Biochemist: Two sequences to start. The target is a HEAT repeat domain-containing protein from Planctomycetota, possibly one domain of it: MKRHPVNEHLLQSLRWALPLLILVTICGQGCQTSSLIVSDGGGTWPGLLNPDAAIRTQTIHLIQQTGNREYVPLLFPVLTDEDRWVRYNARAVILILSGSHAETAPPFEYLGSRKERIESQLQHVDWWQSLFPGSTS
The binder is an 80-residue minibinder: MSVEEVYEEVSEEVDESARELLRELYERYKSAVESGDLAGFFSPESLDSFYESLDKVGNKGADDAAQKLLNAMFLYRLSQ

Folding the sequences together gives this model.
Amino acid sequence: MKRHPVNEHLLQSLRWALPLLILVTICGQGCQTSSLIVSDGGGTWPGLLNPDAAIRTQTIHLIQQTGNREYVPLLFPVLTDEDRWVRYNARAVILILSGSHAETAPPFEYLGSRKERIESQLQHVDWWQSLFPGSTS
Amino acid sequence: MSVEEVYEEVSEEVDESARELLRELYERYKSAVESGDLAGFFSPESLDSFYESLDKVGNKGADDAAQKLLNAMFLYRLSQ
Repeated sequence: MKRHPVNEHLLQSLRWALPLLILVTICGQGCQTSSLIVSDGGGTWPGLLNPDAAIRTQTIHLIQQTGNREYVPLLFPVLTDEDRWVRYNARAVILILSGSHAETAPPFEYLGSRKERIESQLQHVDWWQSLFPGSTS
Repeated sequence: MSVEEVYEEVSEEVDESARELLRELYERYKSAVESGDLAGFFSPESLDSFYESLDKVGNKGADDAAQKLLNAMFLYRLSQ
């Protein structure tokens, strides 16, 4: 018995949600991006501005995999991304790359009002600058 | 890319109402850099007011242009 056309529409609609949710939720196992290569752009990481939230999220995880703290400044603008999961992942990677300093990070209002999210973003910038003043001032 | 270079690029990508809004933001940014008051420019009140004005323009192209410009401004701040 053939599957009806609704499965194909549902699969297309879920195509973006399911892989992204799986990638986000199991990121602690070293997220798998083996089938998609996002360019590092010589360290500018242009995938952070891609119109597709899946690509923005993948770019964030690739930055995490480098372990390179010098890329963290590129993540602070992402803390006010239009997509709440992109905001969540950007903050998570900022904390991961801060190492033991993560305990002192300010709270993050990724679901708050726009003003609350901006305030949280600015608090994170101030926090990071207090940790590494030689590289930013 | 410098903040000025980004501003010039995104200003050509948007309509007149968005362009005027981006120009006003950029002029406030330049004034803050010259006076050493980036903390005032990067306040929640200042940025939220900008986003409220951006919502009145109400199109994706303006939103994308504003995001690119603000990203460049954040990177500049973090380099100071």
What does the site look like?

Structural biologist: It is mostly target helices. One stretch offers oily side chains, Ile118, Leu122 and Val125, with the basic Arg114 and Lys115 at one end and Asp126 at the other. A second area has Leu49, Pro73, Leu74 and Pro77, plus loop residues Pro51, Asp81 and Glu82. The binder covers this with its helices 3 and 4 and the loop before helix 3. Everything here, poses and rankings alike, is computed by a structure prediction model that scores the interface; none of it is measured.

Biochemist: The first variant is Tyr51Leu, in binder helix 3. Tyr51 lies against the target's Arg114 and Ile118, and its backbone hydrogen-bonds to Arg114. What does leucine do?

Structural biologist: It is predicted to destabilize the complex strongly, so the starting design remains the incumbent. The model finds no dependable placement for the variant, so there are no new contacts to read. Probably leucine, smaller and without a ring or hydroxyl, cannot replace tyrosine here.

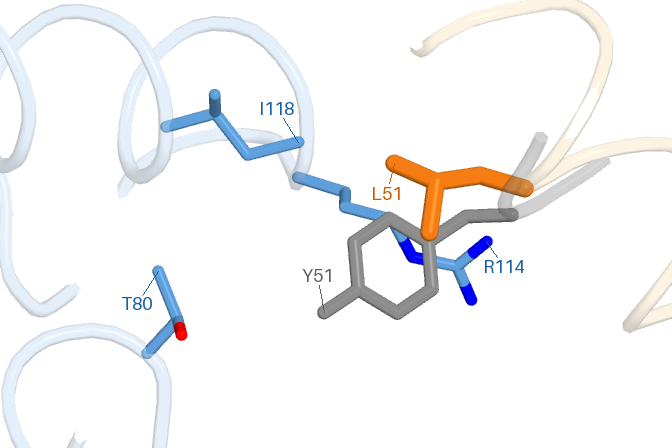
Tyr51Leu, laid onto the earlier design's pose, with the old side chain gray, the new one orange and the target's Thr80, Arg114 and Ile118 blue. Only one of the repeated predictions is pictured each time, with dashes for its possible hydrogen bonds; the text goes by what most predictions agree on, which may be fewer bonds.

Biochemist: Next is Arg77Tyr, in helix 4. Arg77 rests on the target's Val125, forms a salt bridge with Asp126 and makes a backbone hydrogen bond to Gln129. Would an aromatic ring serve?

Structural biologist: The variant ranks far worse, and the incumbent stays. Again the predicted pose is too uncertain to interpret. Tyrosine drops the positive charge and brings a rigid ring; the ring's fit may be the problem, but this result alone can't say.

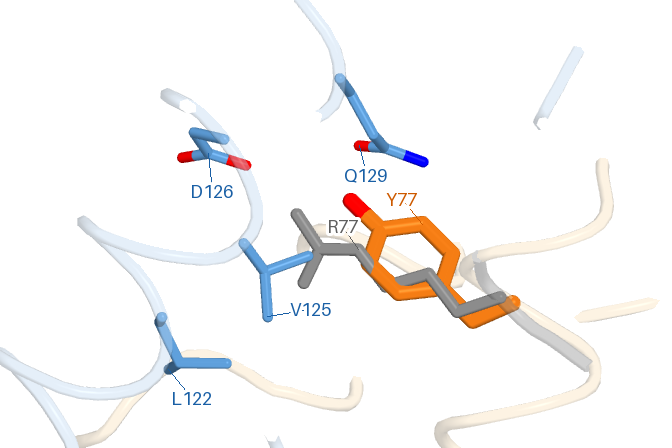
Arg77Tyr, laid onto the earlier design's pose, beside the target's Leu122, Val125, Asp126 and Gln129.

Biochemist: Now Pro44Val, at the start of helix 3. Pro44 touches the target's Lys115, Glu119 and Leu122.

Structural biologist: This one comes out far ahead in the prediction and becomes the new incumbent. Val44 keeps Lys115 and Glu119 and exchanges Leu122 for Ile118. That is an even trade between oily neighbors, so the contacts don't explain so large a gain.

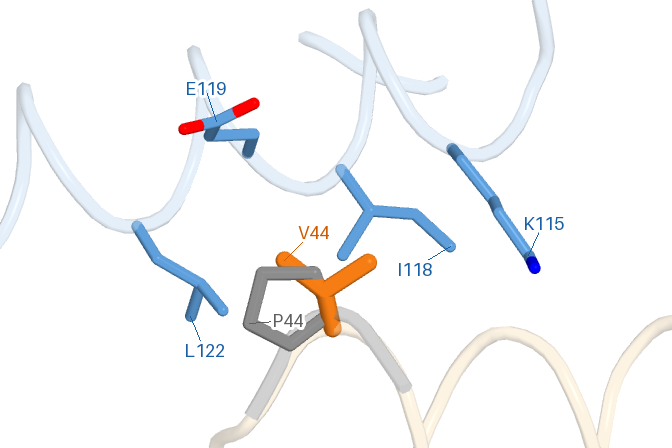
Pro44Val beside the target's Lys115, Ile118, Glu119 and Leu122.

Biochemist: With Val44 in place, the swap is Leu47Val, also in helix 3. Leu47 sits against the target's Ile118 and Leu122. Is a shorter oily side chain enough?

Structural biologist: No, it is a much poorer predicted binder, and the incumbent holds. Val47 still meets Ile118 but loses Leu122, and the binder's Phe42 and Arg77 lose their contacts with Leu122 and Val125. The likely reason is size: valine is too short to fill the space leucine fills.

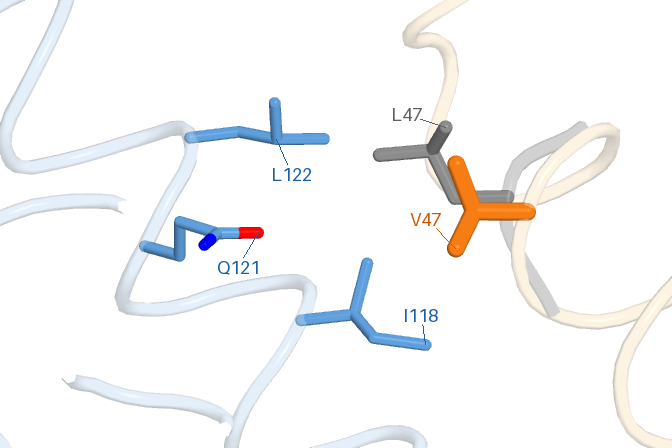
Leu47Val beside the target's Ile118, Gln121 and Leu122.

Biochemist: Phe42Ser comes next, in the loop before helix 3. Phe42 covers the target's Leu122.

Structural biologist: The complex is predicted to be strongly destabilized, so Phe42 stays. Ser42 has only a marginal contact with Leu122. A small polar side chain presumably gives up the oily cover that phenylalanine provides.

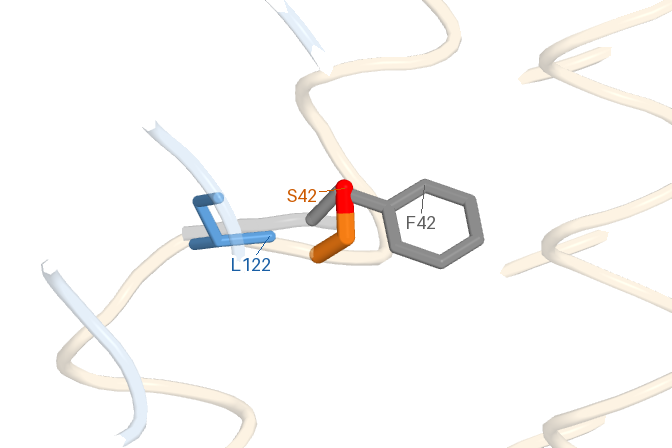
Phe42Ser beside the target's Leu122.

Biochemist: Back to helix 4 with Arg77Lys. In the incumbent, Arg77 touches Val125, pairs with Asp126, and bonds to Gln129 through both backbone and side chain. Does lysine manage as well?

Structural biologist: It ranks level with the incumbent, which is kept. Lys77 retains Val125 and both hydrogen bonds to Gln129, losing only the salt bridge with Asp126. The salt bridge therefore seems to add little in the prediction.

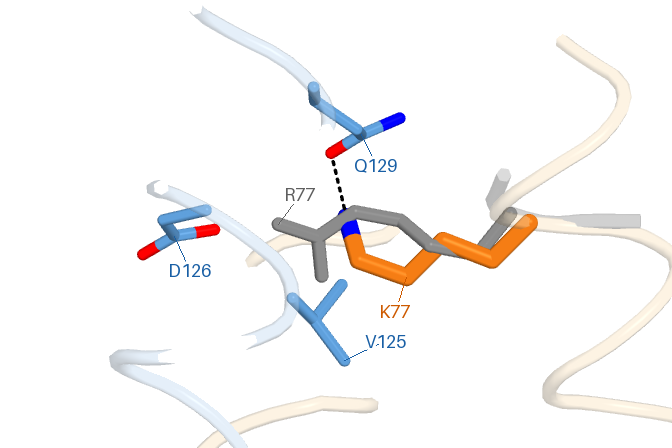
Arg77Lys beside the target's Val125, Asp126 and Gln129.

Biochemist: What about Glu52Arg, in helix 3? Glu52 only grazes the target's Arg114.

Structural biologist: The prediction shows no real change, and the swap is not carried forward. Arg52 ends up near Lys115, positive beside positive. That should be mildly unfavorable, but the position is probably too peripheral for it to register.

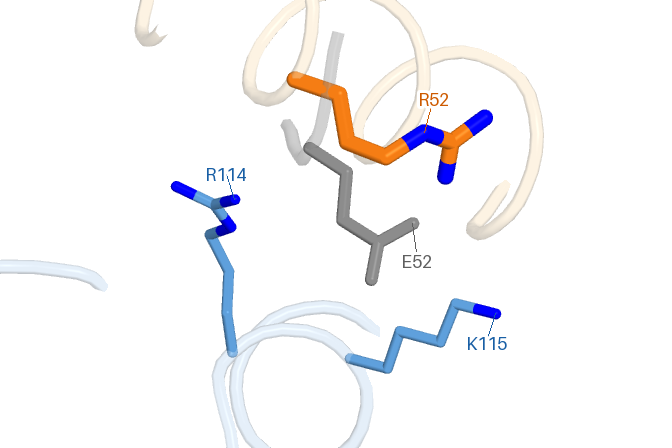
Glu52Arg beside the target's Arg114 and Lys115.

Biochemist: Then Gln67Arg, in helix 4. Gln67 makes slight contact with the target's Leu49 and Pro77, and the acidic Asp81 and Glu82 are in the neighborhood.

Structural biologist: It is predicted to stabilize the complex by a large margin, and Arg67 joins Val44 in the new incumbent. Arg67 forms salt bridges with Asp81 and Glu82 and lies along Leu49 and Arg56, despite sharing Arg56's charge. Nearby, the binder's Tyr51 gains a hydrogen bond to Thr80, Lys60 gains one to the backbone of Pro51, and Asp64 now touches Pro51. Opposite charges meeting is the likely main benefit.

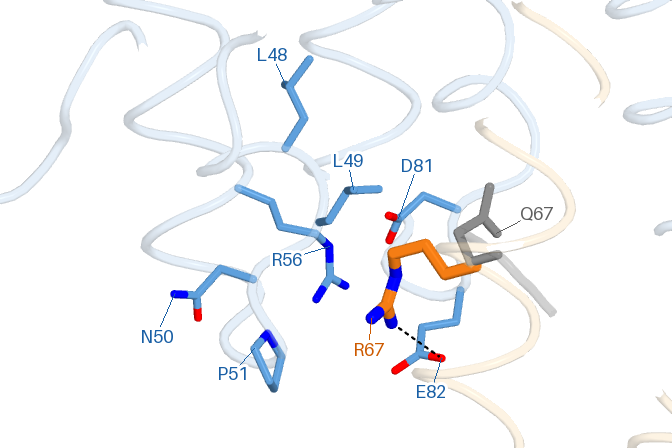
Gln67Arg beside the target's Leu48, Leu49, Asn50, Pro51, Arg56, Asp81 and Glu82.

Biochemist: Against that incumbent, Phe42Glu puts an acid in the loop where Phe42 covers the target's Leu122.

Structural biologist: It comes out behind, so phenylalanine remains. Glu42 still lies against Leu122, so contact alone is not enough. A charged group is likely a poor partner for an oily leucine.

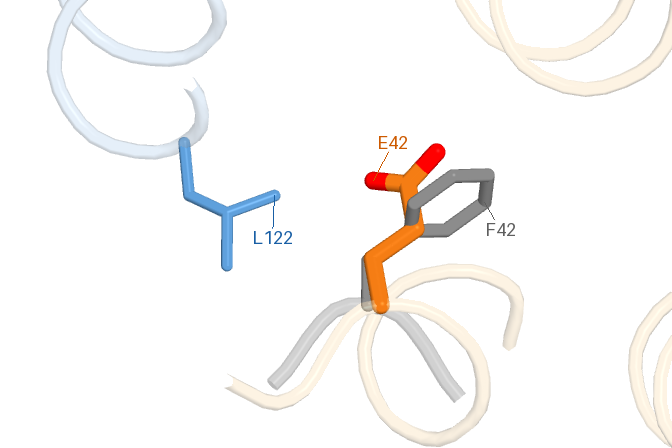
Phe42Glu beside the target's Leu122.

Biochemist: Glu52Asp keeps the acid in helix 3 but shortens it. Glu52 still has only a faint contact with the target's Arg114.

Structural biologist: The ranking is essentially unchanged, and Glu52 stays. Asp52 does form a salt bridge with Arg114, yet the prediction gives no credit for it. Arg114 already pairs with the binder's Asp55, which may make another acid redundant.

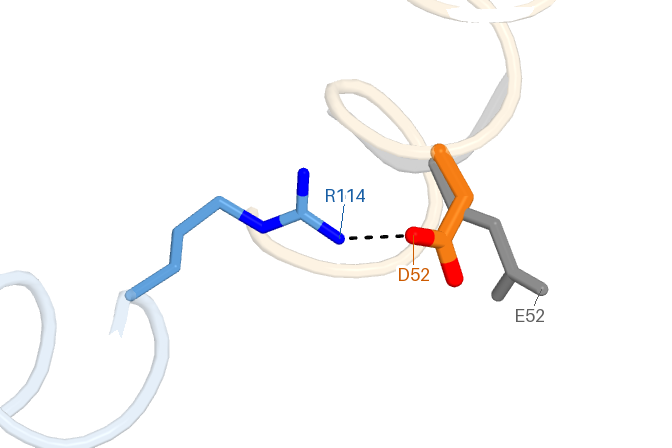
Glu52Asp beside the target's Arg114.

Biochemist: Tyr51Ile returns to the middle of helix 3. Tyr51 now hydrogen-bonds to the target's Thr80 as well as lying against Arg114 and Ile118. Could a branched oily residue do?

Structural biologist: It is a poorer predicted binder, and the incumbent stands. Ile51 keeps Arg114 but loses Ile118 and the bond to Thr80, while Lys60 and Asp64 lose their contacts with Pro51. As with leucine, the side chain probably lacks tyrosine's reach and its polar hydroxyl.

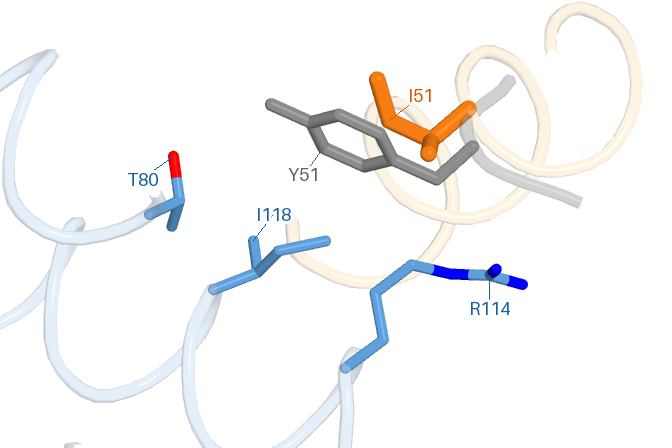
Tyr51Ile beside the target's Thr80, Arg114 and Ile118.

Biochemist: Arg77Glu reverses the charge in helix 4, where Arg77 touches the target's Val125 and pairs with Asp126.

Structural biologist: Surprisingly, it ranks about even, and the incumbent is kept. Glu77 has no lasting contact with the target, and Phe42's contact with Leu122 and Ser79's backbone hydrogen bond to Thr136 also vanish. The contacts would suggest a loss, so they don't explain the tie. A positive charge at 77 is evidently not essential to the prediction.

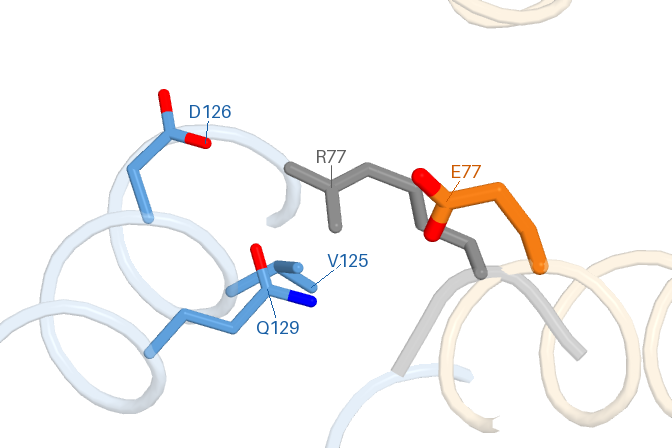
Arg77Glu beside the target's Val125, Asp126 and Gln129.

Biochemist: Val44Ile adds one carbon at the start of helix 3. Val44 touches the target's Lys115, Ile118 and Glu119.

Structural biologist: There is no meaningful difference, so valine stays. Ile44 keeps Lys115 and Glu119 but not Ile118. The two side chains are similar in shape and oiliness, which probably makes them interchangeable here.

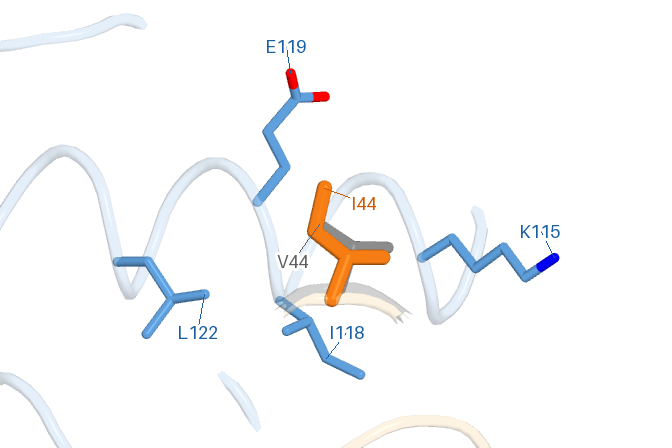
Val44Ile beside the target's Lys115, Ile118, Glu119 and Leu122.

Biochemist: Lys60Gly strips a side chain from helix 4. Lys60 rests on the target's Pro51 and hydrogen-bonds to its backbone.

Structural biologist: The variant holds level in the prediction, and the incumbent is unchanged. Gly60 has no steady contact, and Asn71 loses Pro77. Lys60's contacts with Pro51 therefore look dispensable on their own.

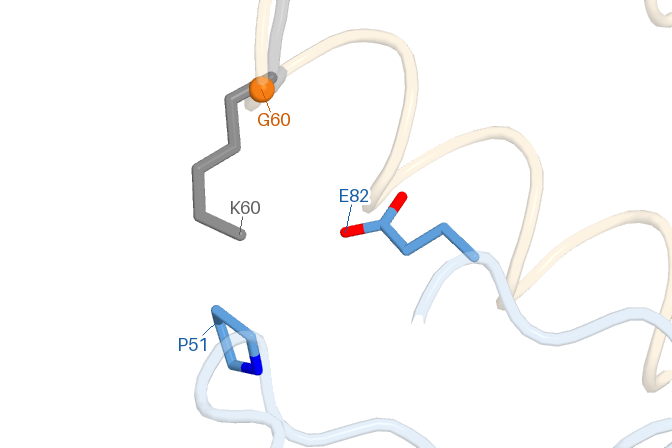
Lys60Gly beside the target's Pro51 and Glu82.

Biochemist: Arg67Asp tests the charge in helix 4. Arg67 bridges to the target's Asp81 and Glu82 and lies along Leu49 and Arg56.

Structural biologist: It is predicted to destabilize the complex, so arginine stays. Asp67 has just a light touch on Leu49, and Tyr51's bond to Thr80 and the Lys60 and Asp64 contacts with Pro51 are gone. A negative side chain facing two acids likely forfeits the attraction.

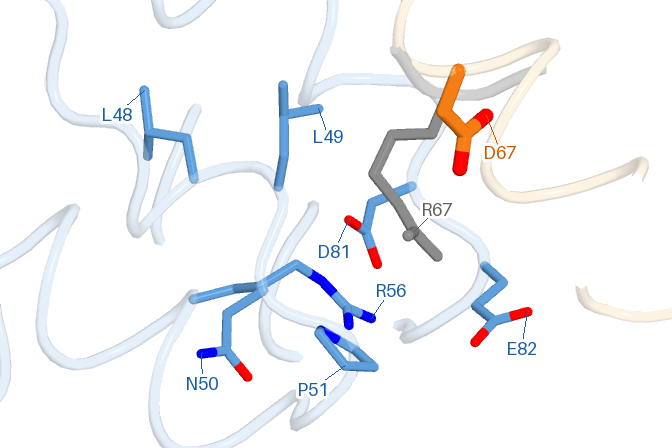
Arg67Asp beside the target's Leu48, Leu49, Asn50, Pro51, Arg56, Asp81 and Glu82.

Biochemist: Asp64Glu lengthens an acid in helix 4. Asp64 sits against the target's Pro51.

Structural biologist: The variant ranks worse, and Asp64 is retained. Glu64 nearly loses Pro51, and Arg67 gives up its contact with Arg56 and its salt bridge with Glu82. The charge is the same, so the added length probably disturbs this crowded corner.

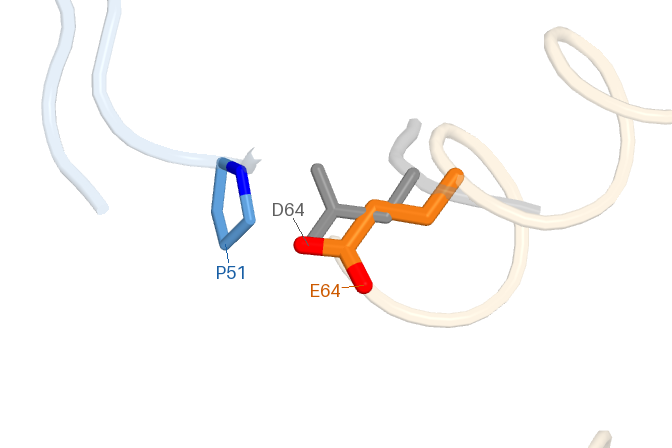
Asp64Glu beside the target's Pro51.

Biochemist: Phe42Met keeps the loop position oily but removes the ring. Phe42 covers the target's Leu122.

Structural biologist: It finishes level with the incumbent, which keeps phenylalanine. Met42 has only a weak contact with Leu122. Since serine and glutamate both fall behind, oiliness seems to matter more here than aromaticity.

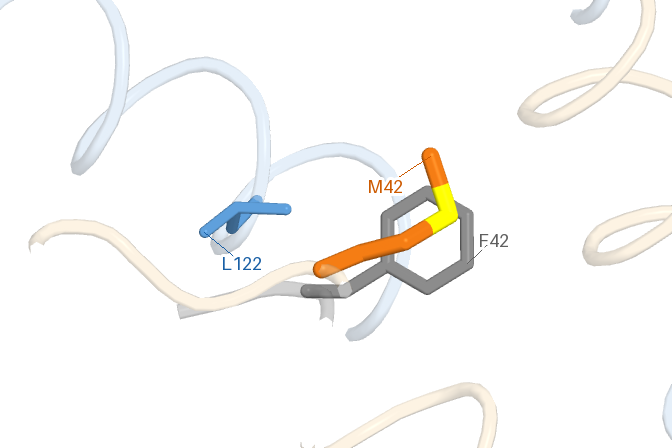
Phe42Met beside the target's Leu122.

Biochemist: Asp63Glu is the neighboring swap in helix 4. Asp63 lies near the target's Glu82, acid beside acid.

Structural biologist: It comes out behind, and Asp63 stays. Glu63 remains near Glu82. Lys60 gains a salt bridge with Glu82, but its bond to Pro51's backbone, Asp64's contact there and Tyr51's bond to Thr80 are lost. The longer acid may upset those neighbors.

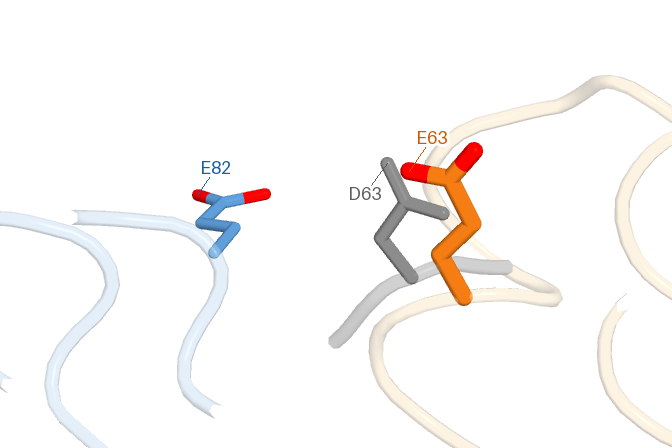
Asp63Glu beside the target's Glu82.

Biochemist: And Arg67Phe, replacing the arginine that pairs with the target's Asp81 and Glu82?

Structural biologist: It ranks far worse, so Arg67 stays. Phe67 lies against Leu49, Pro77 and Val78, but both salt bridges go, as do the Lys60 and Asp64 contacts with Pro51. Oily contact apparently can't replace charge pairing here.

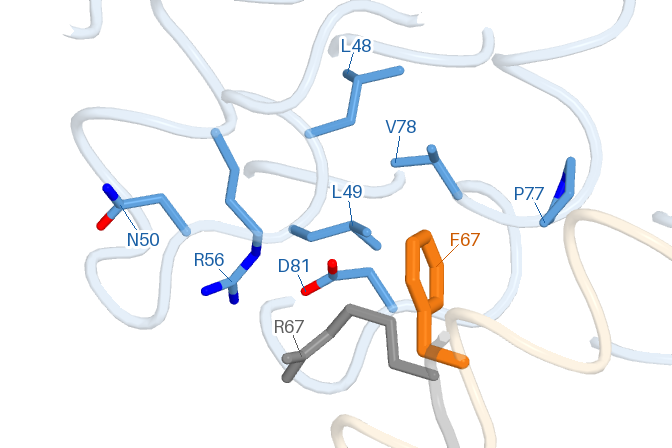
Arg67Phe beside the target's Leu48, Leu49, Asn50, Arg56, Pro77, Val78 and Asp81.

Biochemist: So which design finishes on top?

Structural biologist: The one carrying Pro44Val and Gln67Arg, predicted to be far better than the start, with a confident interface: MSVEEVYEEVSEEVDESARELLRELYERYKSAVESGDLAGFFSVESLDSFYESLDKVGNKGADDAARKLLNAMFLYRLSQ

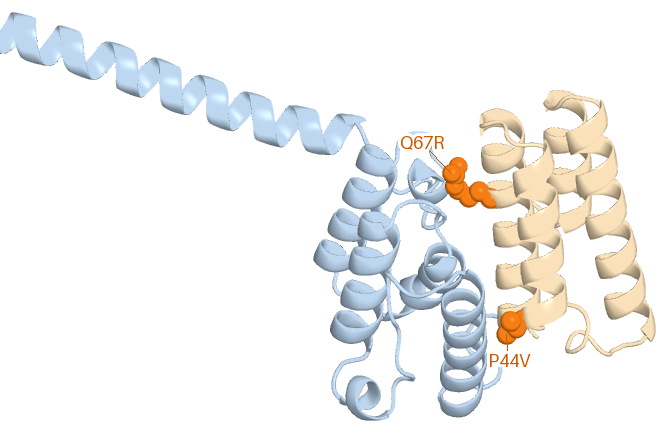
The whole final complex, target pale blue and binder pale orange, with the side chains that differ from the start as orange spheres.

Biochemist: What does this target want from a binder?

Structural biologist: The predictions favor an oily face on helix 3 and its preceding loop. Keep leucine at 47 against Ile118, since valine is too small. Put valine or isoleucine at 44, not proline. At 42, use phenylalanine or methionine over Leu122, and avoid serine or glutamate. Position 51 favors tyrosine; leucine and isoleucine both lose ground.

On helix 4, position 67 wants arginine facing Asp81 and Glu82. Glutamine, aspartate and phenylalanine all rank lower. Keep aspartate at 63 and 64, because glutamate costs something at each, though why is less certain.

Positions 52 and 60 tolerate the changes tried, so they are freer choices. Position 77 accepts arginine, lysine or glutamate, but tyrosine should be avoided. The broader lesson is that a new salt bridge is no guarantee of a better ranking: it accompanies a large gain at 67 and none at 52. Whether any of these designs really binds remains unknown.